Target, a thioredoxin family protein from Streptomyces: MPEMITVTDADFEKVLRQDGSGKPVLVYFWADWAGPCQHFTPIVKEIAEARHDIVVAGAHADDNPKAVEQFGVRGIPTVLLFEGGQRVGGLNGAVPKKEIERLLPQQ

Starting design, a 94-residue minibinder: MIKISSFKDKDGNTLYAVVEQEGDKINVAVYDEDGNLLGSKEEPVPKEGSKLVNARFVGADDDDYTVFAFFLDPDDELNPMIKMKFVQIPKLNQ

The predicted pose of the binder on its target:
Amino acid sequence: MPEMITVTDADFEKVLRQDGSGKPVLVYFWADWAGPCQHFTPIVKEIAEARHDIVVAGAHADDNPKAVEQFGVRGIPTVLLFEGGQRVGGLNGAVPKKEIERLLPQQ
Amino acid sequence: MIKISSFKDKDGNTLYAVVEQEGDKINVAVYDEDGNLLGSKEEPVPKEGSKLVNARFVGADDDDYTVFAFFLDPDDELNPMIKMKFVQIPKLNQ
């Protein structure tokens, strides 16, 4: 079953490329010490397990300072959607699961 | 409110970032193990009323130290989140 993978600044660009497949990548910026992420992380993991047509990548804020700066991440939790290595959407805060599902491409 | 975070540089030295909030501003100061000041910077909080809740010393390059400061916004109840501010602190020219 697909599950959320881990990304850091060292492999961020490689993960976004997905070997040229063009598969969408949902990047979830989070931290274990951040209270709002405690309830949101399981929701993102549910999406990762359910959606075989996308990649879901967890980006811990402490391990991704370059990505945080590059993509203007101003808070956690935040999800950003990438297609072909380009940011095409995103949501800030611990939004309901259905809002994340609206962000994602239709199956 | 004071938050402290350490960082091990490329030479193995431990550095400390001390982030202190006073009202709507923070001061970020970086020290070596002996307590010598290596750089400091004042920054506004992200929004009036924000409260500093954490800090992480995340990098040092030739010119700057980098610290994330994290804030709770008391008015954001619908989509809770921790706000972050990316702070680059210039190294002292000494």

The site ran from the target's Trp33 and Pro36 to a helical patch spanning Ala61 to Glu69, and included the loop segments Arg74 to Ile76 and Gly93 to Ala94. The binder faced it with strand 5 (Asn54, Arg56, Val58), strand 6 (Phe68, Phe70), a loop (Pro80, Met81, Ile82) and strand 7 (Met84, Phe86). All structures and effects on binding were computed, not measured. Each variant was compared with the template, meaning the best design up to that point.

Asn54Phe + Arg56Glu + Phe70Ile was predicted to bind more weakly than the starting design. All three original side chains lay against the target's Trp33, and Arg56 also formed a salt bridge with the target's Asp62. The variant could not be placed reliably. Putting a carboxylate opposite Asp62 was a plausible cost, but could not be separated from the changes around Trp33.

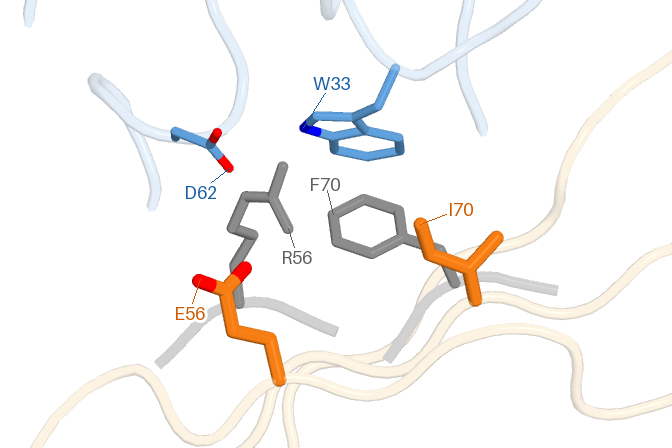
Arg56Glu and Phe70Ile beside the target's Trp33 and Asp62, with old side chains gray, new ones orange and target residues blue. The close-ups each come from a single predicted structure, whose polar contacts are dashed; only those that persist from model to model count as bonds in the text.

With Asn54Val + Phe70Met, the modelled interface deteriorated. Both positions had bordered the target's Trp33, and no dependable arrangement emerged for their replacements. Exchanging a rigid ring for flexible methionine may have cost aromatic packing, although valine also removed a polar group from position 54.

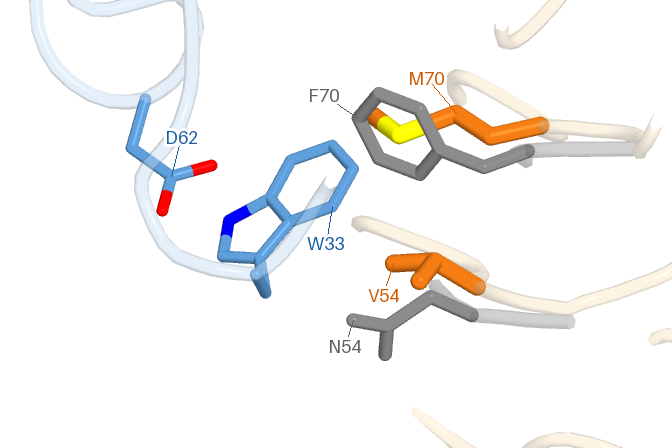
Phe70Met and Asn54Val with the target's Trp33 and Asp62.

Lys83Trp + Phe86Glu left predicted binding about the same. On strand 7, Lys83 had only grazed the target's Arg74 and Gly75, whereas tryptophan rested against Arg74. Glu86 kept the contact with the target's Glu69 but brought like charges together. The binder's loop also gained contacts with the target's Ala34, Ala94 and Val95. Gains and repulsion may have cancelled, or both may have mattered little, and neither mutation was kept.

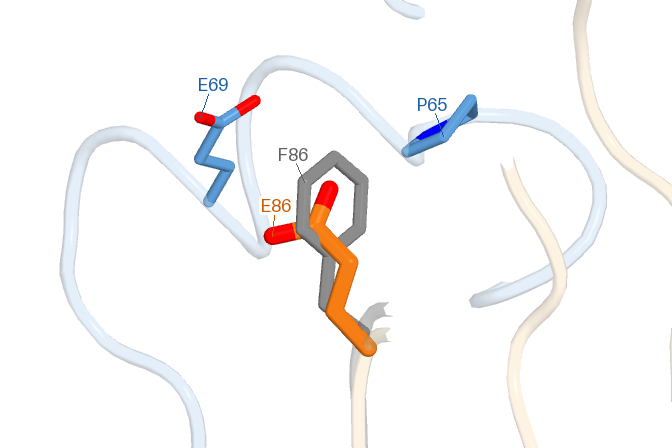
Phe86Glu near the target's Pro65 and Glu69.

Met81Lys + Met84Thr was predicted to bind far more weakly. Met81 had covered the target's Gly75, Asn92 and Gly93, while Met84 lay among its Val68, Arg74, Gly75 and Ile76. The new contacts were uncertain, but a charged residue and a short polar one were probably poor substitutes for two long nonpolar chains.

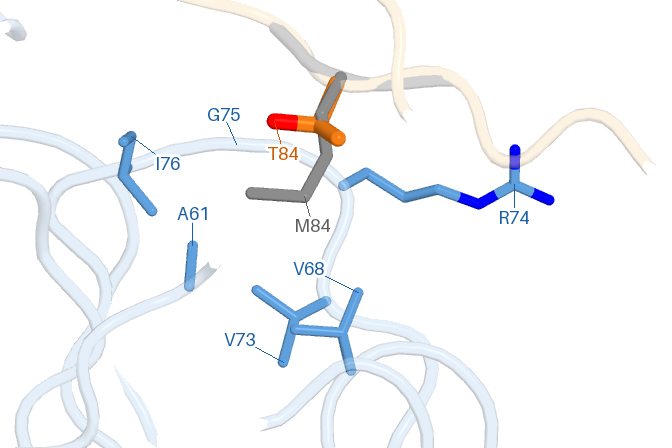
Met84Thr, overlaid on the template's pose, with the target's Val68 and Val73 to Ile76.

The modelled interface deteriorated with Asn54Trp + Phe68Met + Phe86Glu. In the template, Phe68 spread across the target's Ala61, Pro65 and Val68, Asn54 met its Trp33 and Phe86 met its Glu69. No trustworthy complex was obtained for the variant. Since Glu86 had been tolerated alongside Trp83, the lost ring at 68 or the bulk at 54 seemed likelier causes, though neither was isolated.

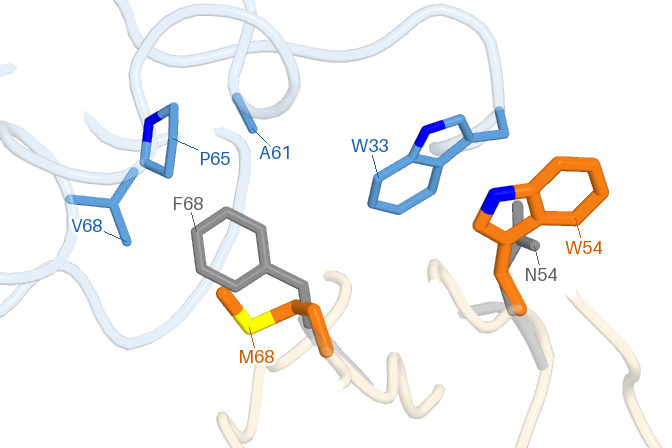
Phe68Met and Asn54Trp with the target's Trp33, Ala61, Pro65 and Val68.

For Pro80Leu + Met81Phe, the prediction was weaker binding. Pro80 had touched the target's Pro36 and made a backbone hydrogen bond with its Ala94, while Met81 lay over the target's Gly75 and Gly93. The variant's placement was unresolved. A stiff ring may have fitted that surface less well than methionine, or leucine may have altered the loop.

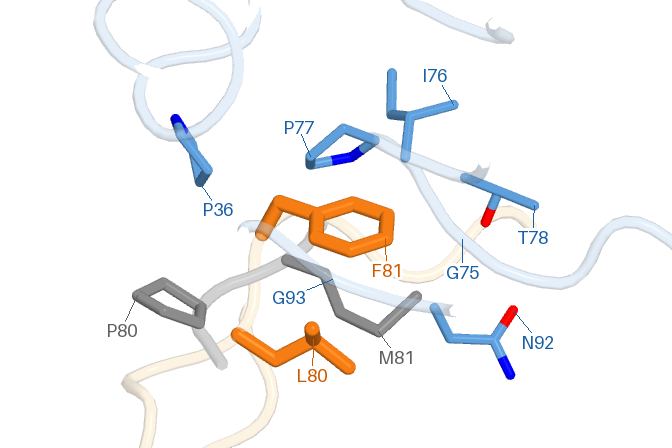
Met81Phe and Pro80Leu, overlaid on the template's pose, with the target's Pro36, Gly75, Ile76, Asn92 and Gly93.

Met84Phe made no clear difference to predicted binding. The ring kept methionine's contacts and the backbone hydrogen bond to the target's Arg74, and also reached its Ala61 and Val73. The binder's Ile82 and Phe86 picked up the target's Trp33 and Val68, respectively, but Pro80 lost its backbone bond to Ala94. That loss may have offset the wider packing, and the template retained methionine.

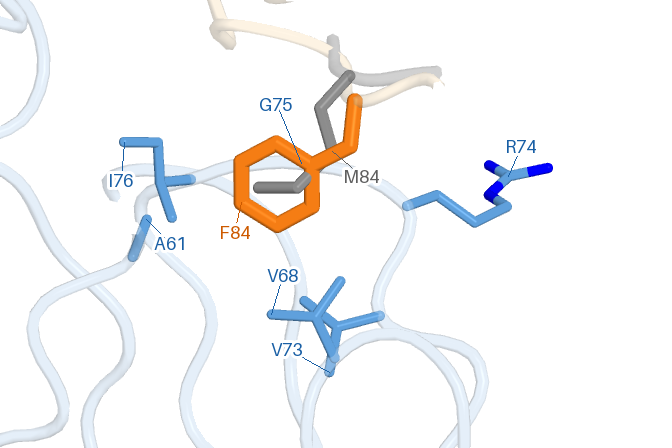
Met84Phe among the target's Ala61, Val68 and Val73 to Ile76.

Val58Met was also neutral in the model and was not carried forward. The longer side chain on strand 5 stayed against the target's Pro65 and extended to Asp62, while the binder's loop added contacts with the target's Ala34, Ala94 and Val95. Touching more of the target was evidently not enough in itself.

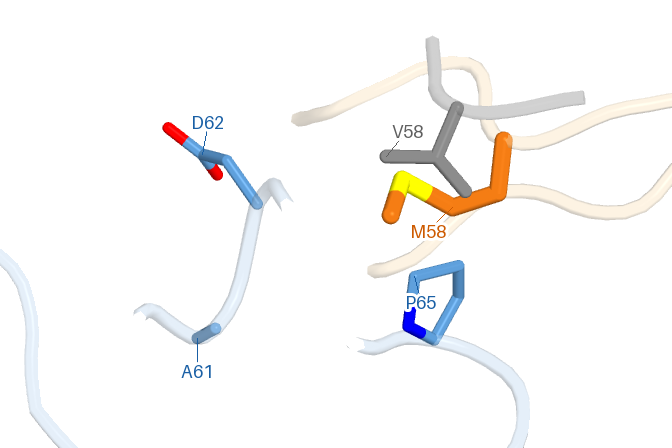
Val58Met beside the target's Ala61, Asp62 and Pro65.

Ile82Leu was predicted to bind far more tightly and became the template. This loop residue kept its contact with the target's Pro36 and its backbone hydrogen bond to Ile76, and now reached Ala34 too. The target's Ile76 gained a contact with the binder's Phe70 and lost one with Met84, and the binder's Asn79 settled against the target's Ala94 and Val95. Leucine is the same size as isoleucine but branches one carbon farther from the backbone, so the benefit probably came from shape, perhaps by letting the loop sit more comfortably.

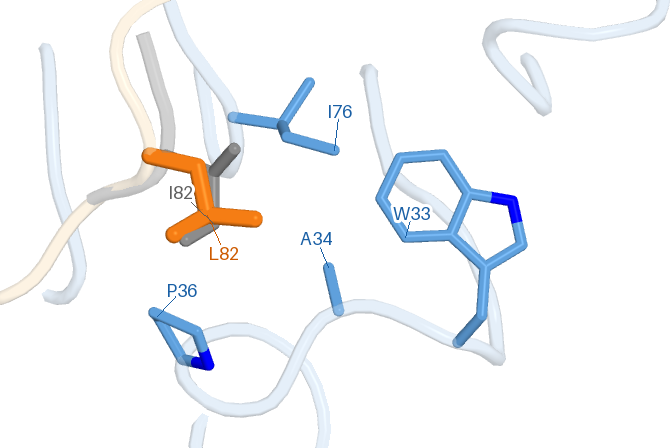
Ile82Leu with the target's Trp33, Ala34, Pro36 and Ile76.

Adding Asn54Glu + Pro80Thr improved the modelled interface, and both mutations joined Leu82 in the template. Glu54 lay against the target's Trp33 as asparagine had. Thr80 preserved the backbone bond to the target's Ala94 but gave up the contact with Pro36, and the binder's Asn79 drew away from target residues 93 to 95. These contacts did not explain the gain, and neither mutation could be credited alone.

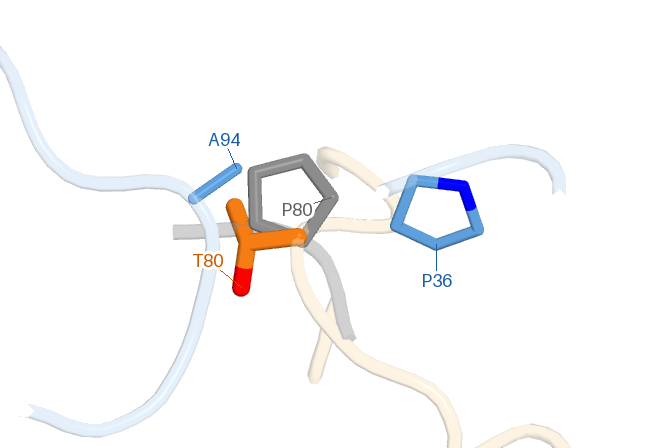
Pro80Thr with the target's Pro36 and Ala94.

Arg56Met + Leu82Asp made the modelled interface deteriorate sharply, leaving no reliable placement. Methionine could not replace the salt bridge from Arg56 to the target's Asp62. Aspartate put a charge where leucine had met the target's nonpolar Ala34 and Pro36, and burying a carboxylate without a partner is generally costly. Either change could have contributed.

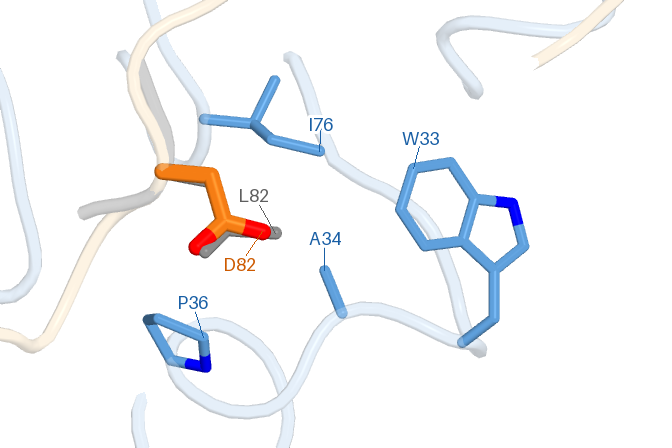
Leu82Asp, overlaid on the template's pose, with the target's Trp33, Ala34, Pro36 and Ile76.

Thr80Pro + Leu82Val + Met84Lys was expected to bind much more weakly, and its contacts could not be established. Proline restored the starting residue at 80. Valine shortened the side chain that had reached the target's Ala34 and, like isoleucine, branched next to the backbone. Lysine introduced a positive charge where Met84 had met the target's Val68, Val73 and similarly charged Arg74. The latter two mutations looked the more disruptive on chemical grounds.

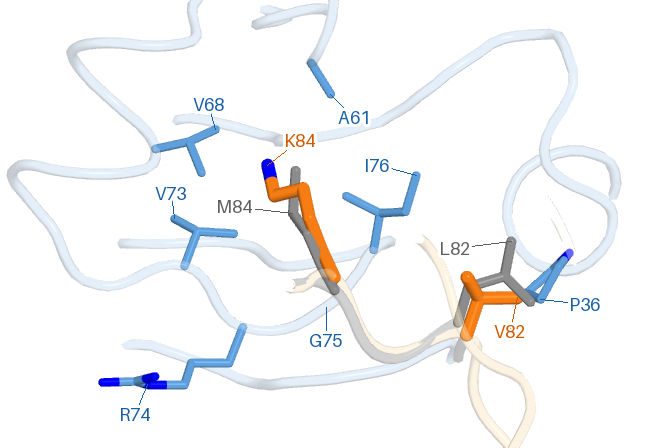
Leu82Val and Met84Lys, overlaid on the template's pose, with the target's Pro36, Val68 and Val73 to Ile76.

With Asn79Asp, predicted binding was essentially unchanged, and the template stayed as it was. Both side chains only brushed the target's Pro36, so the added charge on the loop probably had little to interact with.

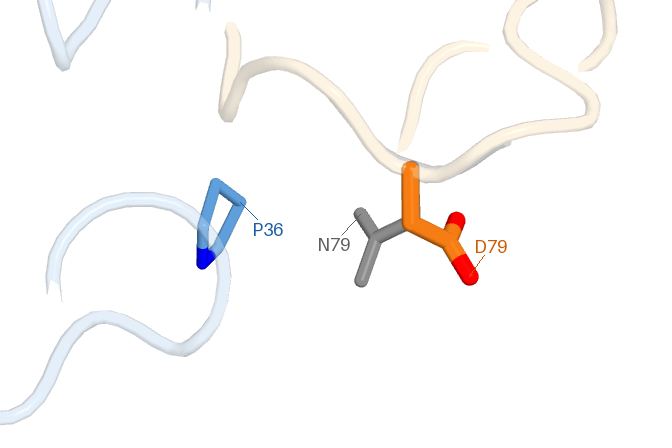
Asn79Asp near the target's Pro36.

Arg56Ile + Asn79Ile + Lys83Asp was predicted to bind far more weakly, with no convincing complex. Positions 79 and 83 had been marginal in the template, whereas Arg56 lay along the target's Trp33 and paired with its Asp62. Losing arginine was therefore the most plausible cause, in keeping with the other variants that replaced it, though it was never mutated alone.

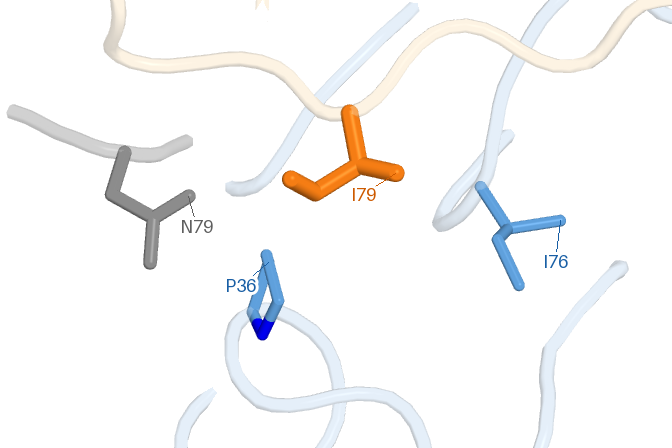
Asn79Ile, overlaid on the template's pose, with the target's Pro36 and Ile76.

Phe70Tyr + Met84Leu + Phe86Met was predicted to bind more tightly, and all three mutations entered the template. Tyr70 kept the ring against the target's Trp33 and Ile76 and added a hydrogen bond to Asp62, a natural partner for its hydroxyl. Leu84 held the target's Val68 and Arg74, including the backbone bond, but no longer reached Val73. Met86 took over the contact with the target's Glu69. Elsewhere, the binder's Phe68 gained Asp62 and its Leu82 gained Trp33. The new hydrogen bond was an attractive explanation, but no variant isolated it.

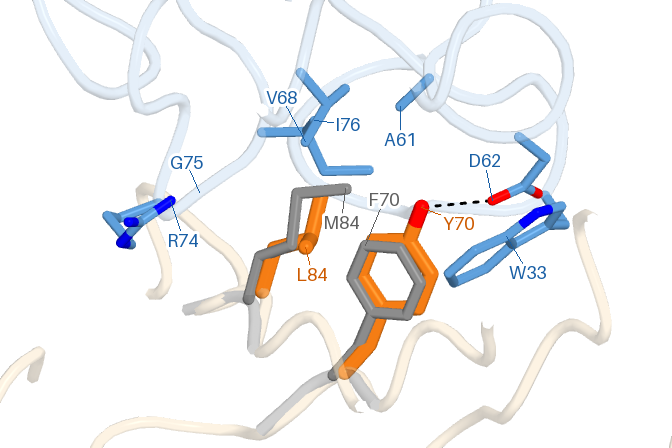
Met84Leu and Phe70Tyr with the target's Trp33, Asp62, Val68, Arg74 and Ile76.

Lys83Asp alone left the modelled interface about as good as before and was not kept. Like lysine, aspartate merely skimmed the target's Arg74 and Gly75, forming no salt bridge. This suggested that the earlier drop with Arg56Ile + Asn79Ile + Lys83Asp arose mainly from the other two mutations, although the template had since changed.

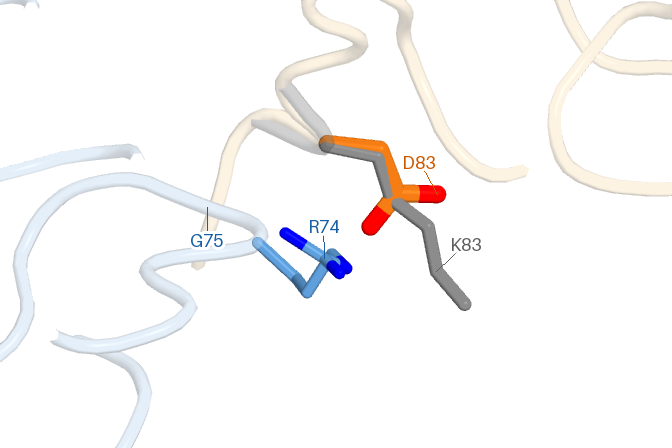
Lys83Asp beside the target's Arg74 and Gly75.

The best design overall carried Asn54Glu + Phe70Tyr + Pro80Thr + Ile82Leu + Met84Leu + Phe86Met. Its interface was modelled with confidence, and it was predicted to bind far more tightly than the starting design.

Final sequence: MIKISSFKDKDGNTLYAVVEQEGDKINVAVYDEDGNLLGSKEEPVPKEGSKLVEARFVGADDDDYTVFAYFLDPDDELNTMLKLKMVQIPKLNQ

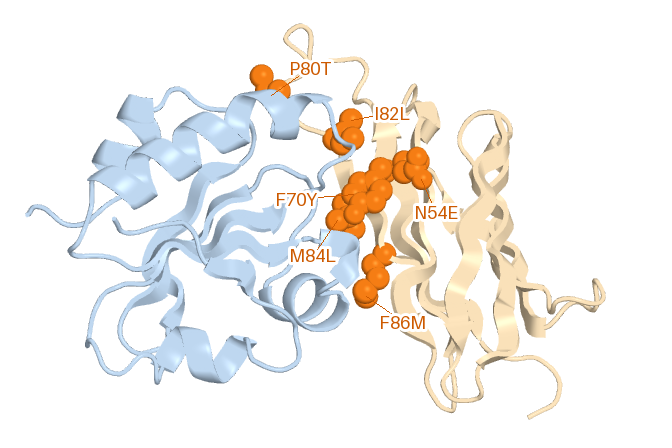
The whole final complex, with the target pale blue, the binder pale orange and side chains that differ from the start as orange spheres.

The predictions favored a binder whose residues 80, 82 and 84 made backbone hydrogen bonds to the target's Ala94, Ile76 and Arg74, respectively, with nonpolar side chains around them. The clearest preference was for leucine at 82, against the target's Trp33, Ala34 and Pro36. Binder position 84 accommodated methionine, phenylalanine or leucine, and Met81 stayed in every template. Around the target's Trp33 and Asp62, the favored arrangement combined a salt bridge from Arg56 with a ring and hydrogen bond from Tyr70, while Phe68 covered the helical patch. Glu54 and Thr80 were favored as a pair, and binder positions 58, 79, 83 and 86 tolerated some change.

The predictions disfavored variants that removed Arg56, lost the ring at 68 or 70, made 54 hydrophobic, paired Leu80 with Phe81, or put charged or short side chains into the nonpolar set at 81, 82 and 84. All of these cautions came from combined mutations, so they were less certain for any one position than the preference for Leu82.